Designing a nanobody against a bacterial plasmid stabilization protein

A helical surface that mixes acidic and basic side chains with leucine and isoleucine poses a chemical problem: a binder has to cover the nonpolar groups without stranding the nearby charges away from water or a partner. A nanobody faced such a site on a bacterial plasmid stabilization protein. All structures and binding outcomes described here were predicted by computation, and none was measured.

Target sequence: MSYRIEILRSARKQLEKIQESDRNRIIDSIRSLAEKPRPTGSKKLSGRQAWRIRIGSYRVIYEIQDSELIILVVTVGHRREVYR

Starting nanobody: EVQLVESGGGLVQPGGSLRLSCAASGFSFGELYVIGWVRRAPGKGEELVARILPLFGDTSYADSVKGRFTISADISKNTAYLQMNSLRVEDTAVYYCARLLRATSTSPSAYDYWGQGTLVTVSS

Predicted complex (target, then binder):
């Protein structure tokens, strides 16, 4: 059974600011987490219950709720912006 | 269960207009899904005529319908629309509402759920 993707309001607003072609690639990568929540190249963030994937110069920070089968997208942005 | 229900098809004269509706259930337009309108005429393949990512309002159109068709969505009603203006005989087809798996795809084969279709006939 695949995971459900949920997006925090702040992450949705971040996606709205990203150029459409980049946004589409990021969205496809986020949706792929439903089938594989810890894909090759993902990294667990130190000191958090959160994970990161890379799409070009962009990063997606997300949380995995394995018991509820939920992926919660918390932050989307350029690599220099998502850690601040 | 995911369902897509089309309505609004019918018979119209060349140069006329129609508005198609697609009511969705089993998922929300507030999620990261793309909705498209695909048409099939007798003896022809499938053509993706328009698509929208409702959450962000991103749209794209086939060259054959640019400037004549407009896709839109109302998230609160979980419904997508296709406004078809300046209709031509070659627009005659069954029009399907479909959910697209990939935001980057333009291929009709990338859809995972389809409606039953609504017939649009353009003739004098």
């Amino acid at each position: 059974m695949s995971y459900r993707i949920e997006i925090l309001r702040s992450a949705r607003k971040q996606l709205e600011k990203i150029q459409e072609s980049d946004r589409n690639r990021i969205i496809d990568s986020i949706r792929s987490l439903a089938e594989k929540p810890r894909p090759t190249g993902s990294k667990k963030l130190s000191g958090r219950q959160a994970w990161r994937i890379r799409i070009g110069s962009y990063r997606v920070i997300y949380e995995i709720q394995d018991s509820e089968l939920i992926i919660l997208v918390v932050t989307v942005g350029h690599r220099r912006e998502v850690y601040r | 269960e995911v369902q897509l229900v089309e309505s609004g098809g019918g018979l119209v004269q060349p140069g006329g207009s129609l508005r198609l509706s697609c009511a969705a259930s089993g998922f929300s337009f507030g999620e990261l899904y793309v909705i498209g309108w695909v048409r099939r005429a007798p003896g022809k393949g499938e053509e993706l005529v328009a698509r929208i990512l409702p959450l962000f309002g991103d749209t794209s159109y086939a060259d054959s319908v640019k400037g004549r068709f407009t896709i839109s969505a109302d998230i609160s009603k979980n419904t997508a629309y296709l406004q078809m203006n300046s209709l031509r005989v070659e627009d005659t087809a069954v029009y399907y509402c479909a959910r697209l798996l990939r935001a980057t795809s333009t291929s009709p084969s990338a859809y995972d759920y389809w409606g039953q279709g609504t017939l649009v006939t353009v003739s004098s």

Residues were numbered sequentially along each chain, not by an antibody scheme. Each round made one mutation in the reference, the best nanobody so far, within its binding loops CDR1, CDR2 and CDR3.

(1) Leu101 to Trp changed a CDR3 residue whose backbone hydrogen-bonded to target Arg31. Predicted binding was about the same, and the starting design remained the reference. The tryptophan rested against Arg31, but its larger surface brought no evident benefit.

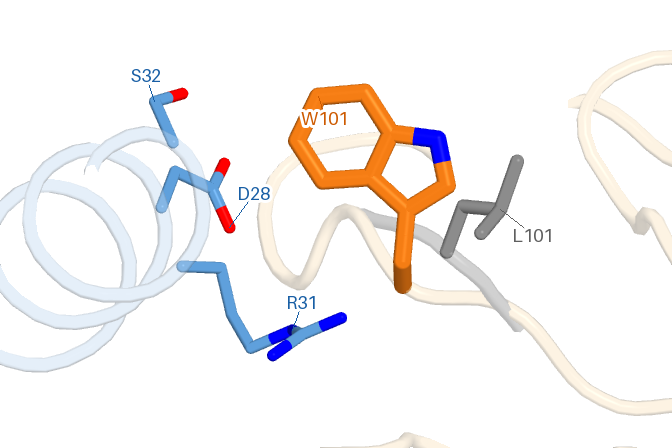
Leu101 to Trp, with the old side chain in gray, the new one in orange, and target Asp28, Arg31 and Ser32 in blue. Here and below, any dashes link polar atoms that lie close in one sampled model; a bond that most other predictions lack is treated as absent in the text.

(2) Phe56 to Tyr added a hydroxyl to a CDR2 ring that lay against target Arg12, Leu15, Glu16, Arg23 and Ile27. The variant was predicted to bind far more weakly and was dropped. It could not be placed reliably on the target, perhaps because the hydroxyl had neither room nor a partner near Leu15 and Ile27.

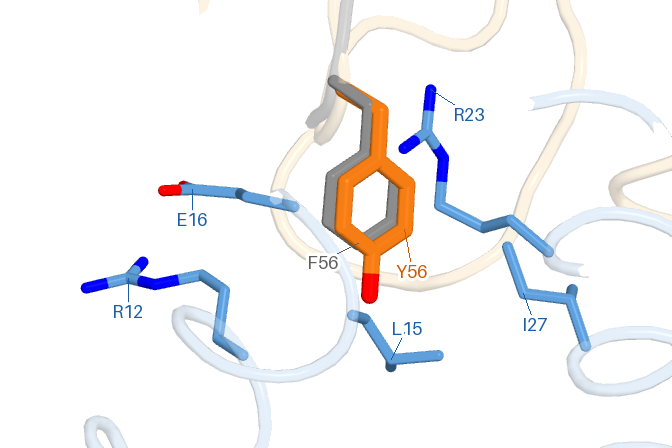
Phe56 to Tyr, overlaid on the reference pose, with target Arg12, Leu15, Glu16, Arg23 and Ile27.

(3) Arg102 to Ser shortened a CDR3 side chain that leaned on target Asp28. The two designs performed about equally in silico, so arginine stayed. Serine hydrogen-bonded to Asp28, which may have offset the lost packing.

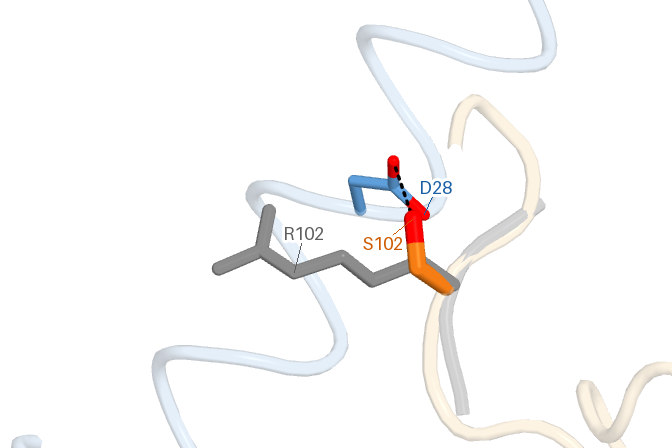
Arg102 to Ser beside target Asp28.

(4) Val34 to Ile enlarged a CDR1 residue that had no persistent contact with the target. Predicted binding hardly moved, and valine was retained. Isoleucine only grazed target Arg31, probably too lightly to matter.

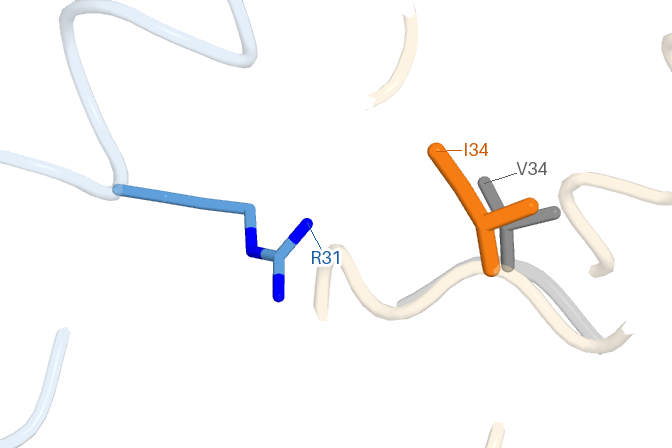
Val34 to Ile near target Arg31.

(5) Thr59 to Tyr replaced a CDR2 residue that just brushed target Glu20. By the model, the variant was about as likely to bind, leaving the reference unchanged. Tyrosine made no lasting target contact, suggesting that this position lay outside the working interface.

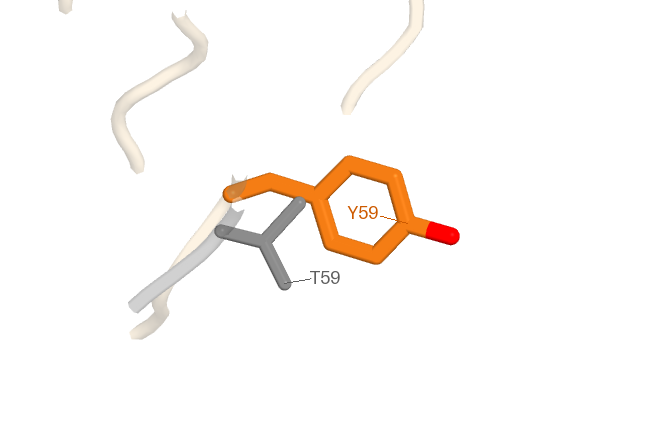
Thr59 to Tyr, with no target residue near enough to be drawn.

(6) Phe56 to Asp put a short acid in place of the ring that touched target Leu15 and Ile27 and their charged neighbors. This was predicted to destabilize the complex greatly and was discarded. No dependable binding geometry emerged. Target Arg12 and Arg23 might have welcomed an acid, but apparently could not make up for the lost nonpolar surface.

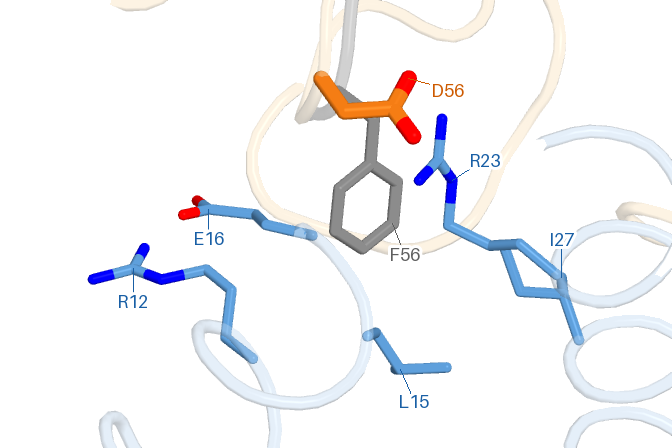
Phe56 to Asp, overlaid on the reference pose, with target Arg12, Leu15, Glu16, Arg23 and Ile27.

(7) Phe56 to Lys brought a positive charge to the same patch, where the ring's contacts included target Glu16 and Arg23. The variant underperformed badly in silico and was set aside. Its placement was uncertain, but the failure of both charges suggested that this spot needed nonpolar packing more than an ion pair.

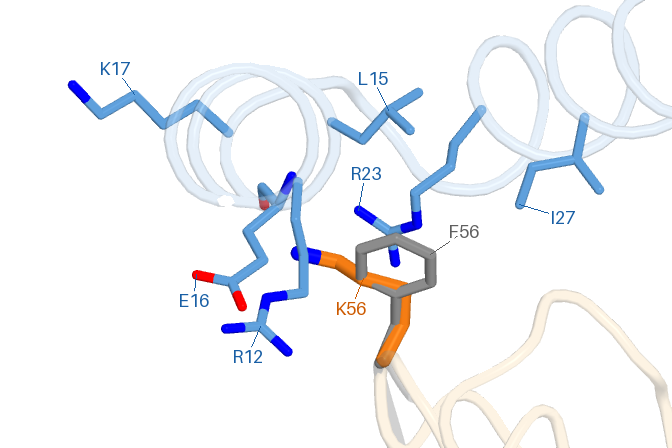
Phe56 to Lys, overlaid on the reference pose, with target Arg12, Leu15, Glu16, Lys17, Arg23 and Ile27.

(8) Phe56 to Gln exchanged the ring beside target Leu15 and Ile27 for a neutral amide. Binding was predicted to be much worse, so phenylalanine remained. The model settled on no clear arrangement, and polarity seemed unwelcome here even without a charge.

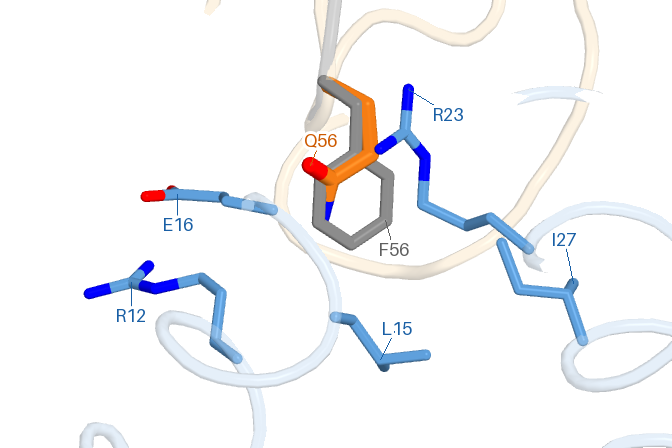
Phe56 to Gln, overlaid on the reference pose, with target Arg12, Leu15, Glu16, Arg23 and Ile27.

(9) Leu53 to Phe enlarged a CDR2 residue that only skimmed target Asn24 and Ile27. The variant was predicted to bind more tightly and became the reference. The new ring sat against Ile27, plausibly filling space that leucine had left open. Elsewhere, the backbone of binder Ala103 gained a hydrogen bond to target Asn24, while binder Phe56 lost its packing with target Arg12.

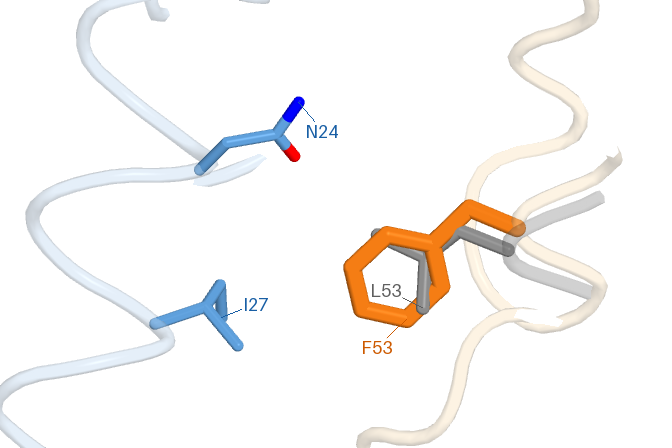
Leu53 to Phe beside target Asn24 and Ile27.

(10) Phe56 to Leu substituted a smaller, branched hydrocarbon for the ring, which now touched target Leu15, Glu16, Arg23 and Ile27. By the model, this variant was far less likely to bind, and it was not kept. It had no trustworthy bound structure. Hydrophobicity alone appeared insufficient, pointing to a need for the ring's size or flatness.

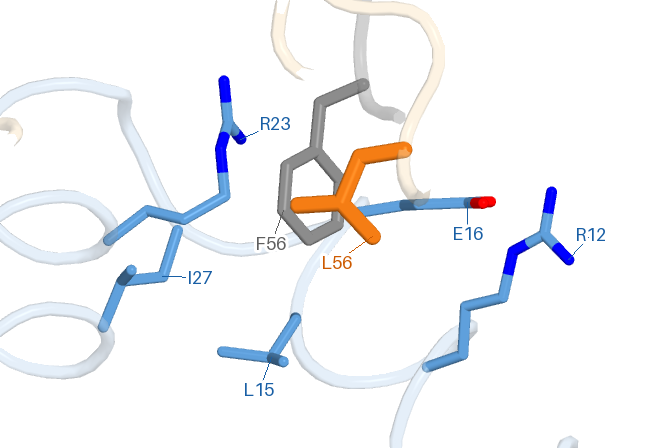
Phe56 to Leu among target Arg12, Leu15, Glu16, Arg23 and Ile27.

(11) Asp58 to Lys reversed a CDR2 charge that formed a salt bridge with target Arg23 while lying against the like-charged target Glu20. Predicted binding weakened sharply, and aspartate stayed. The lysine's contacts could not be established. Any relief of repulsion from Glu20 was probably outweighed by losing the bridge and placing a cation near Arg23.

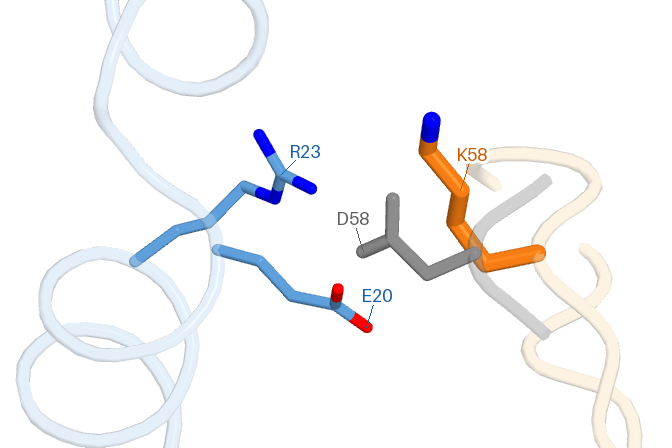
Asp58 to Lys near target Glu20 and Arg23.

(12) Ala103 to Pro altered a CDR3 residue that touched target Asn24 and hydrogen-bonded through its backbone to Asn24 and Asp28. The variant outperformed the reference in silico and replaced it. Proline, which has no backbone NH, gave up those bonds but nestled against target Asn24 and Ile27. Binder Leu101 and Arg102 took over packing against target Arg31 from binder Leu32, and Arg102 gained a hydrogen bond to the Asp28 backbone. Added nonpolar contact and a stiffer, better seated loop may both have helped.

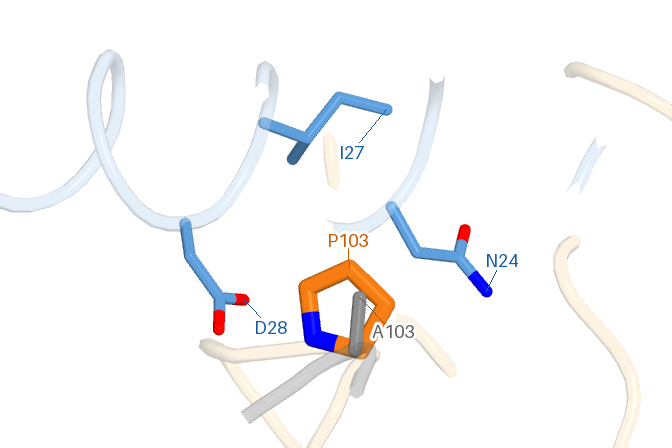
Ala103 to Pro beside target Asn24, Ile27 and Asp28.

(13) Asp58 to Tyr put a neutral aromatic where the acid had touched target Glu20 and paired with target Arg23. The variant was predicted to bind far worse and was dropped. No reliable complex was obtained. As both tyrosine and lysine removed the carboxylate, the lost salt bridge was the simplest shared explanation, although their bulk could also have mattered.

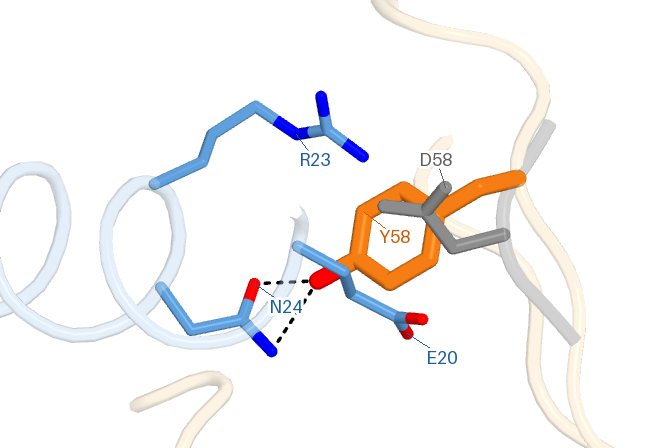
Asp58 to Tyr near target Glu20, Arg23 and Asn24.

(14) Phe56 to Met swapped the ring contacting target Leu15, Glu16, Arg23 and Ile27 for a flexible nonpolar chain. The mutation was predicted to destabilize the complex severely and was not adopted. Methionine reached only Leu15 and Arg23, and binder Arg102 lost its hold on target Arg31 and the Asp28 backbone. Incomplete filling of this patch may have loosened CDR3 as well.

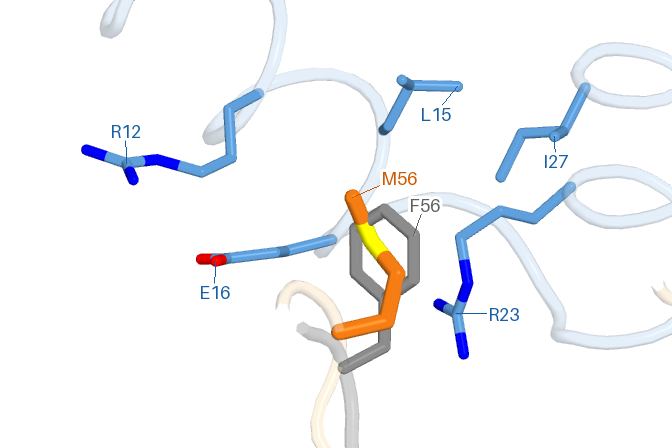
Phe56 to Met among target Arg12, Leu15, Glu16, Arg23 and Ile27.

(15) Arg102 to Glu reversed the charge of a residue that lay along target Asp28 and Arg31 and hydrogen-bonded to target Ser32 and the Asp28 backbone. Much weaker binding was predicted, so arginine was kept. Glutamate made only glancing contact with Asp28. Since serine had been tolerated, albeit in an earlier reference, repulsion from Asp28 likely added to the cost of the lost contacts.

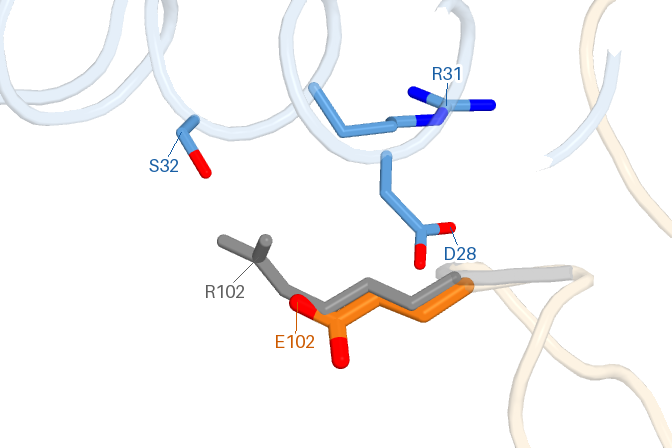
Arg102 to Glu near target Asp28, Arg31 and Ser32.

(16) Leu55 to Met lengthened a CDR2 side chain resting on target Arg12. This design was predicted to bind better and became the reference. Methionine also rested on Arg12, while binder Arg102 stopped packing against target Asp28. These contacts did not explain the gain.

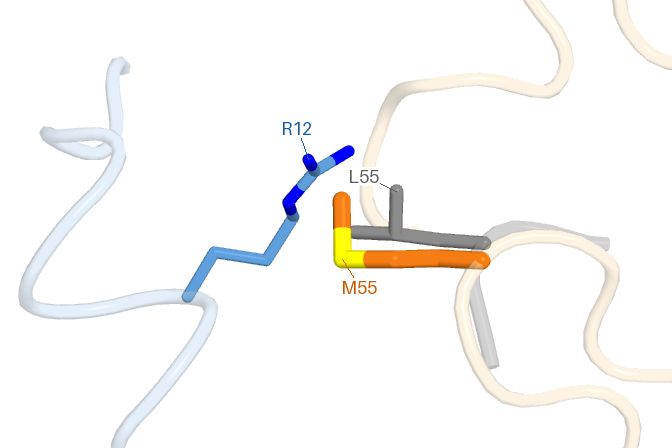
Leu55 to Met beside target Arg12.

(17) Pro103 to Ala restored the original residue where proline touched target Asn24 and Ile27. The variant underperformed in silico, and proline stayed. Alanine recovered its backbone hydrogen bonds but lost Ile27. Packing against target Arg31 passed back from binder Leu101 and Arg102 to Leu32, and Arg102 lost its bond to the target Asp28 backbone. This reversal supported the idea that proline helped position its neighbors.

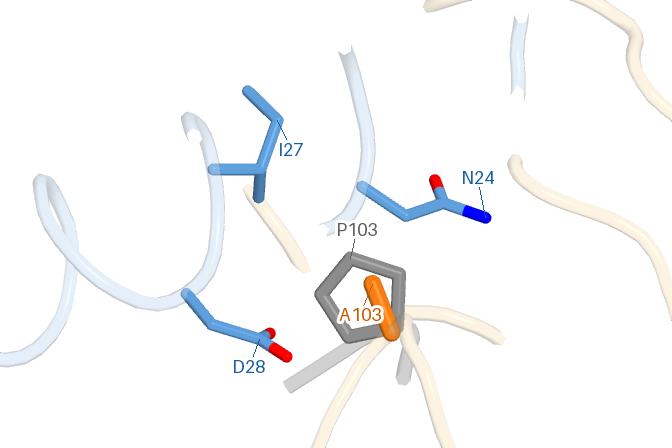
Pro103 to Ala beside target Asn24, Ile27 and Asp28.

(18) Phe56 to Leu, now alongside binder Met55 and Pro103, removed the ring from target Leu15, Glu16, Arg23 and Ile27. The variant was predicted to bind much more weakly and was discarded. Its position on the target was unresolved, and gains elsewhere had apparently not made the ring dispensable.

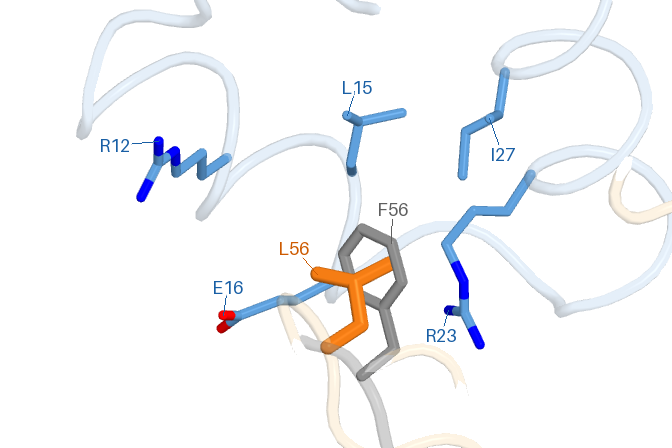
Phe56 to Leu with target Arg12, Leu15, Glu16, Arg23 and Ile27.

(19) Phe56 to Tyr, in the same reference, added a hydroxyl to the ring touching target Leu15, Glu16, Arg23 and Ile27. The model rated it far less likely to bind, and the reference stood. No convincing bound arrangement appeared, again suggesting that the site could not accommodate a polar tip on the ring.

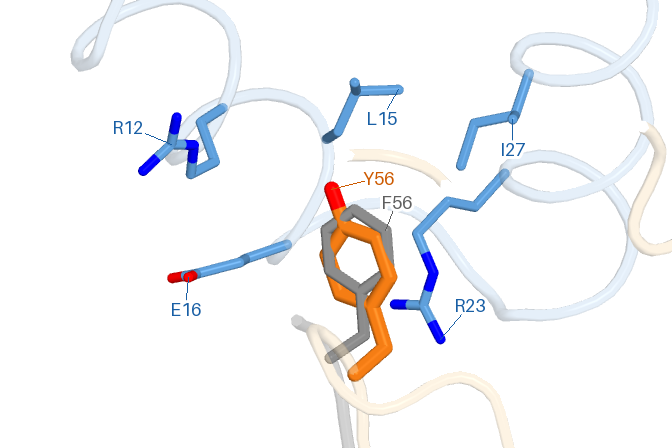
Phe56 to Tyr with target Arg12, Leu15, Glu16, Arg23 and Ile27.

The best design came from round 16 and combined Leu53 to Phe, Leu55 to Met and Ala103 to Pro. It was predicted to bind far better than the starting nanobody, and its interface was modelled with confidence.

Final sequence: EVQLVESGGGLVQPGGSLRLSCAASGFSFGELYVIGWVRRAPGKGEELVARIFPMFGDTSYADSVKGRFTISADISKNTAYLQMNSLRVEDTAVYYCARLLRPTSTSPSAYDYWGQGTLVTVSS

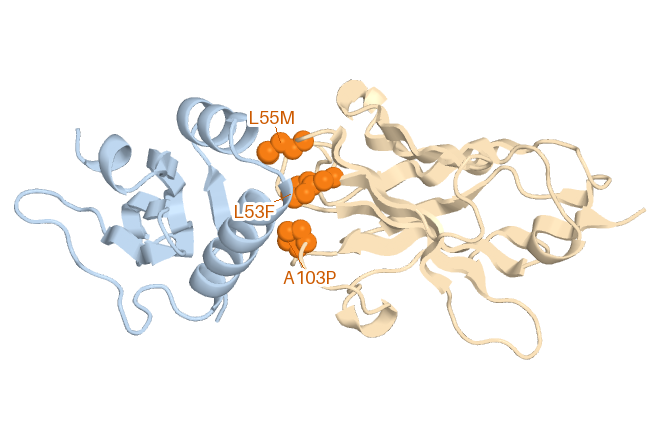
The final complex, with the target in pale blue, the binder in pale orange, and side chains that differ from the start as orange spheres.

The predictions favored close nonpolar coverage of target Ile27, supplied by binder Leu32, Phe53, Phe56 and Pro103. In CDR2, they favored phenylalanine at 56 over every replacement tried, phenylalanine over leucine at 53, methionine at 55 against target Arg12, and aspartate at 58 paired with target Arg23. In CDR3, they favored proline at 103, even at the price of backbone hydrogen bonds, and accepted arginine at 102, or serine in the starting design. Binder Tyr33 and Leu101 lay against target Arg31 and binder Thr104 hydrogen-bonded to target Asp28, although positions 32, 33 and 104 were never varied. Extra bulk at 34, 59 or 101 offered no predicted benefit. The mutations to avoid, by the model, were those that replaced the Phe56 ring, broke the Asp58 salt bridge, or put an acid at 102 beside target Asp28.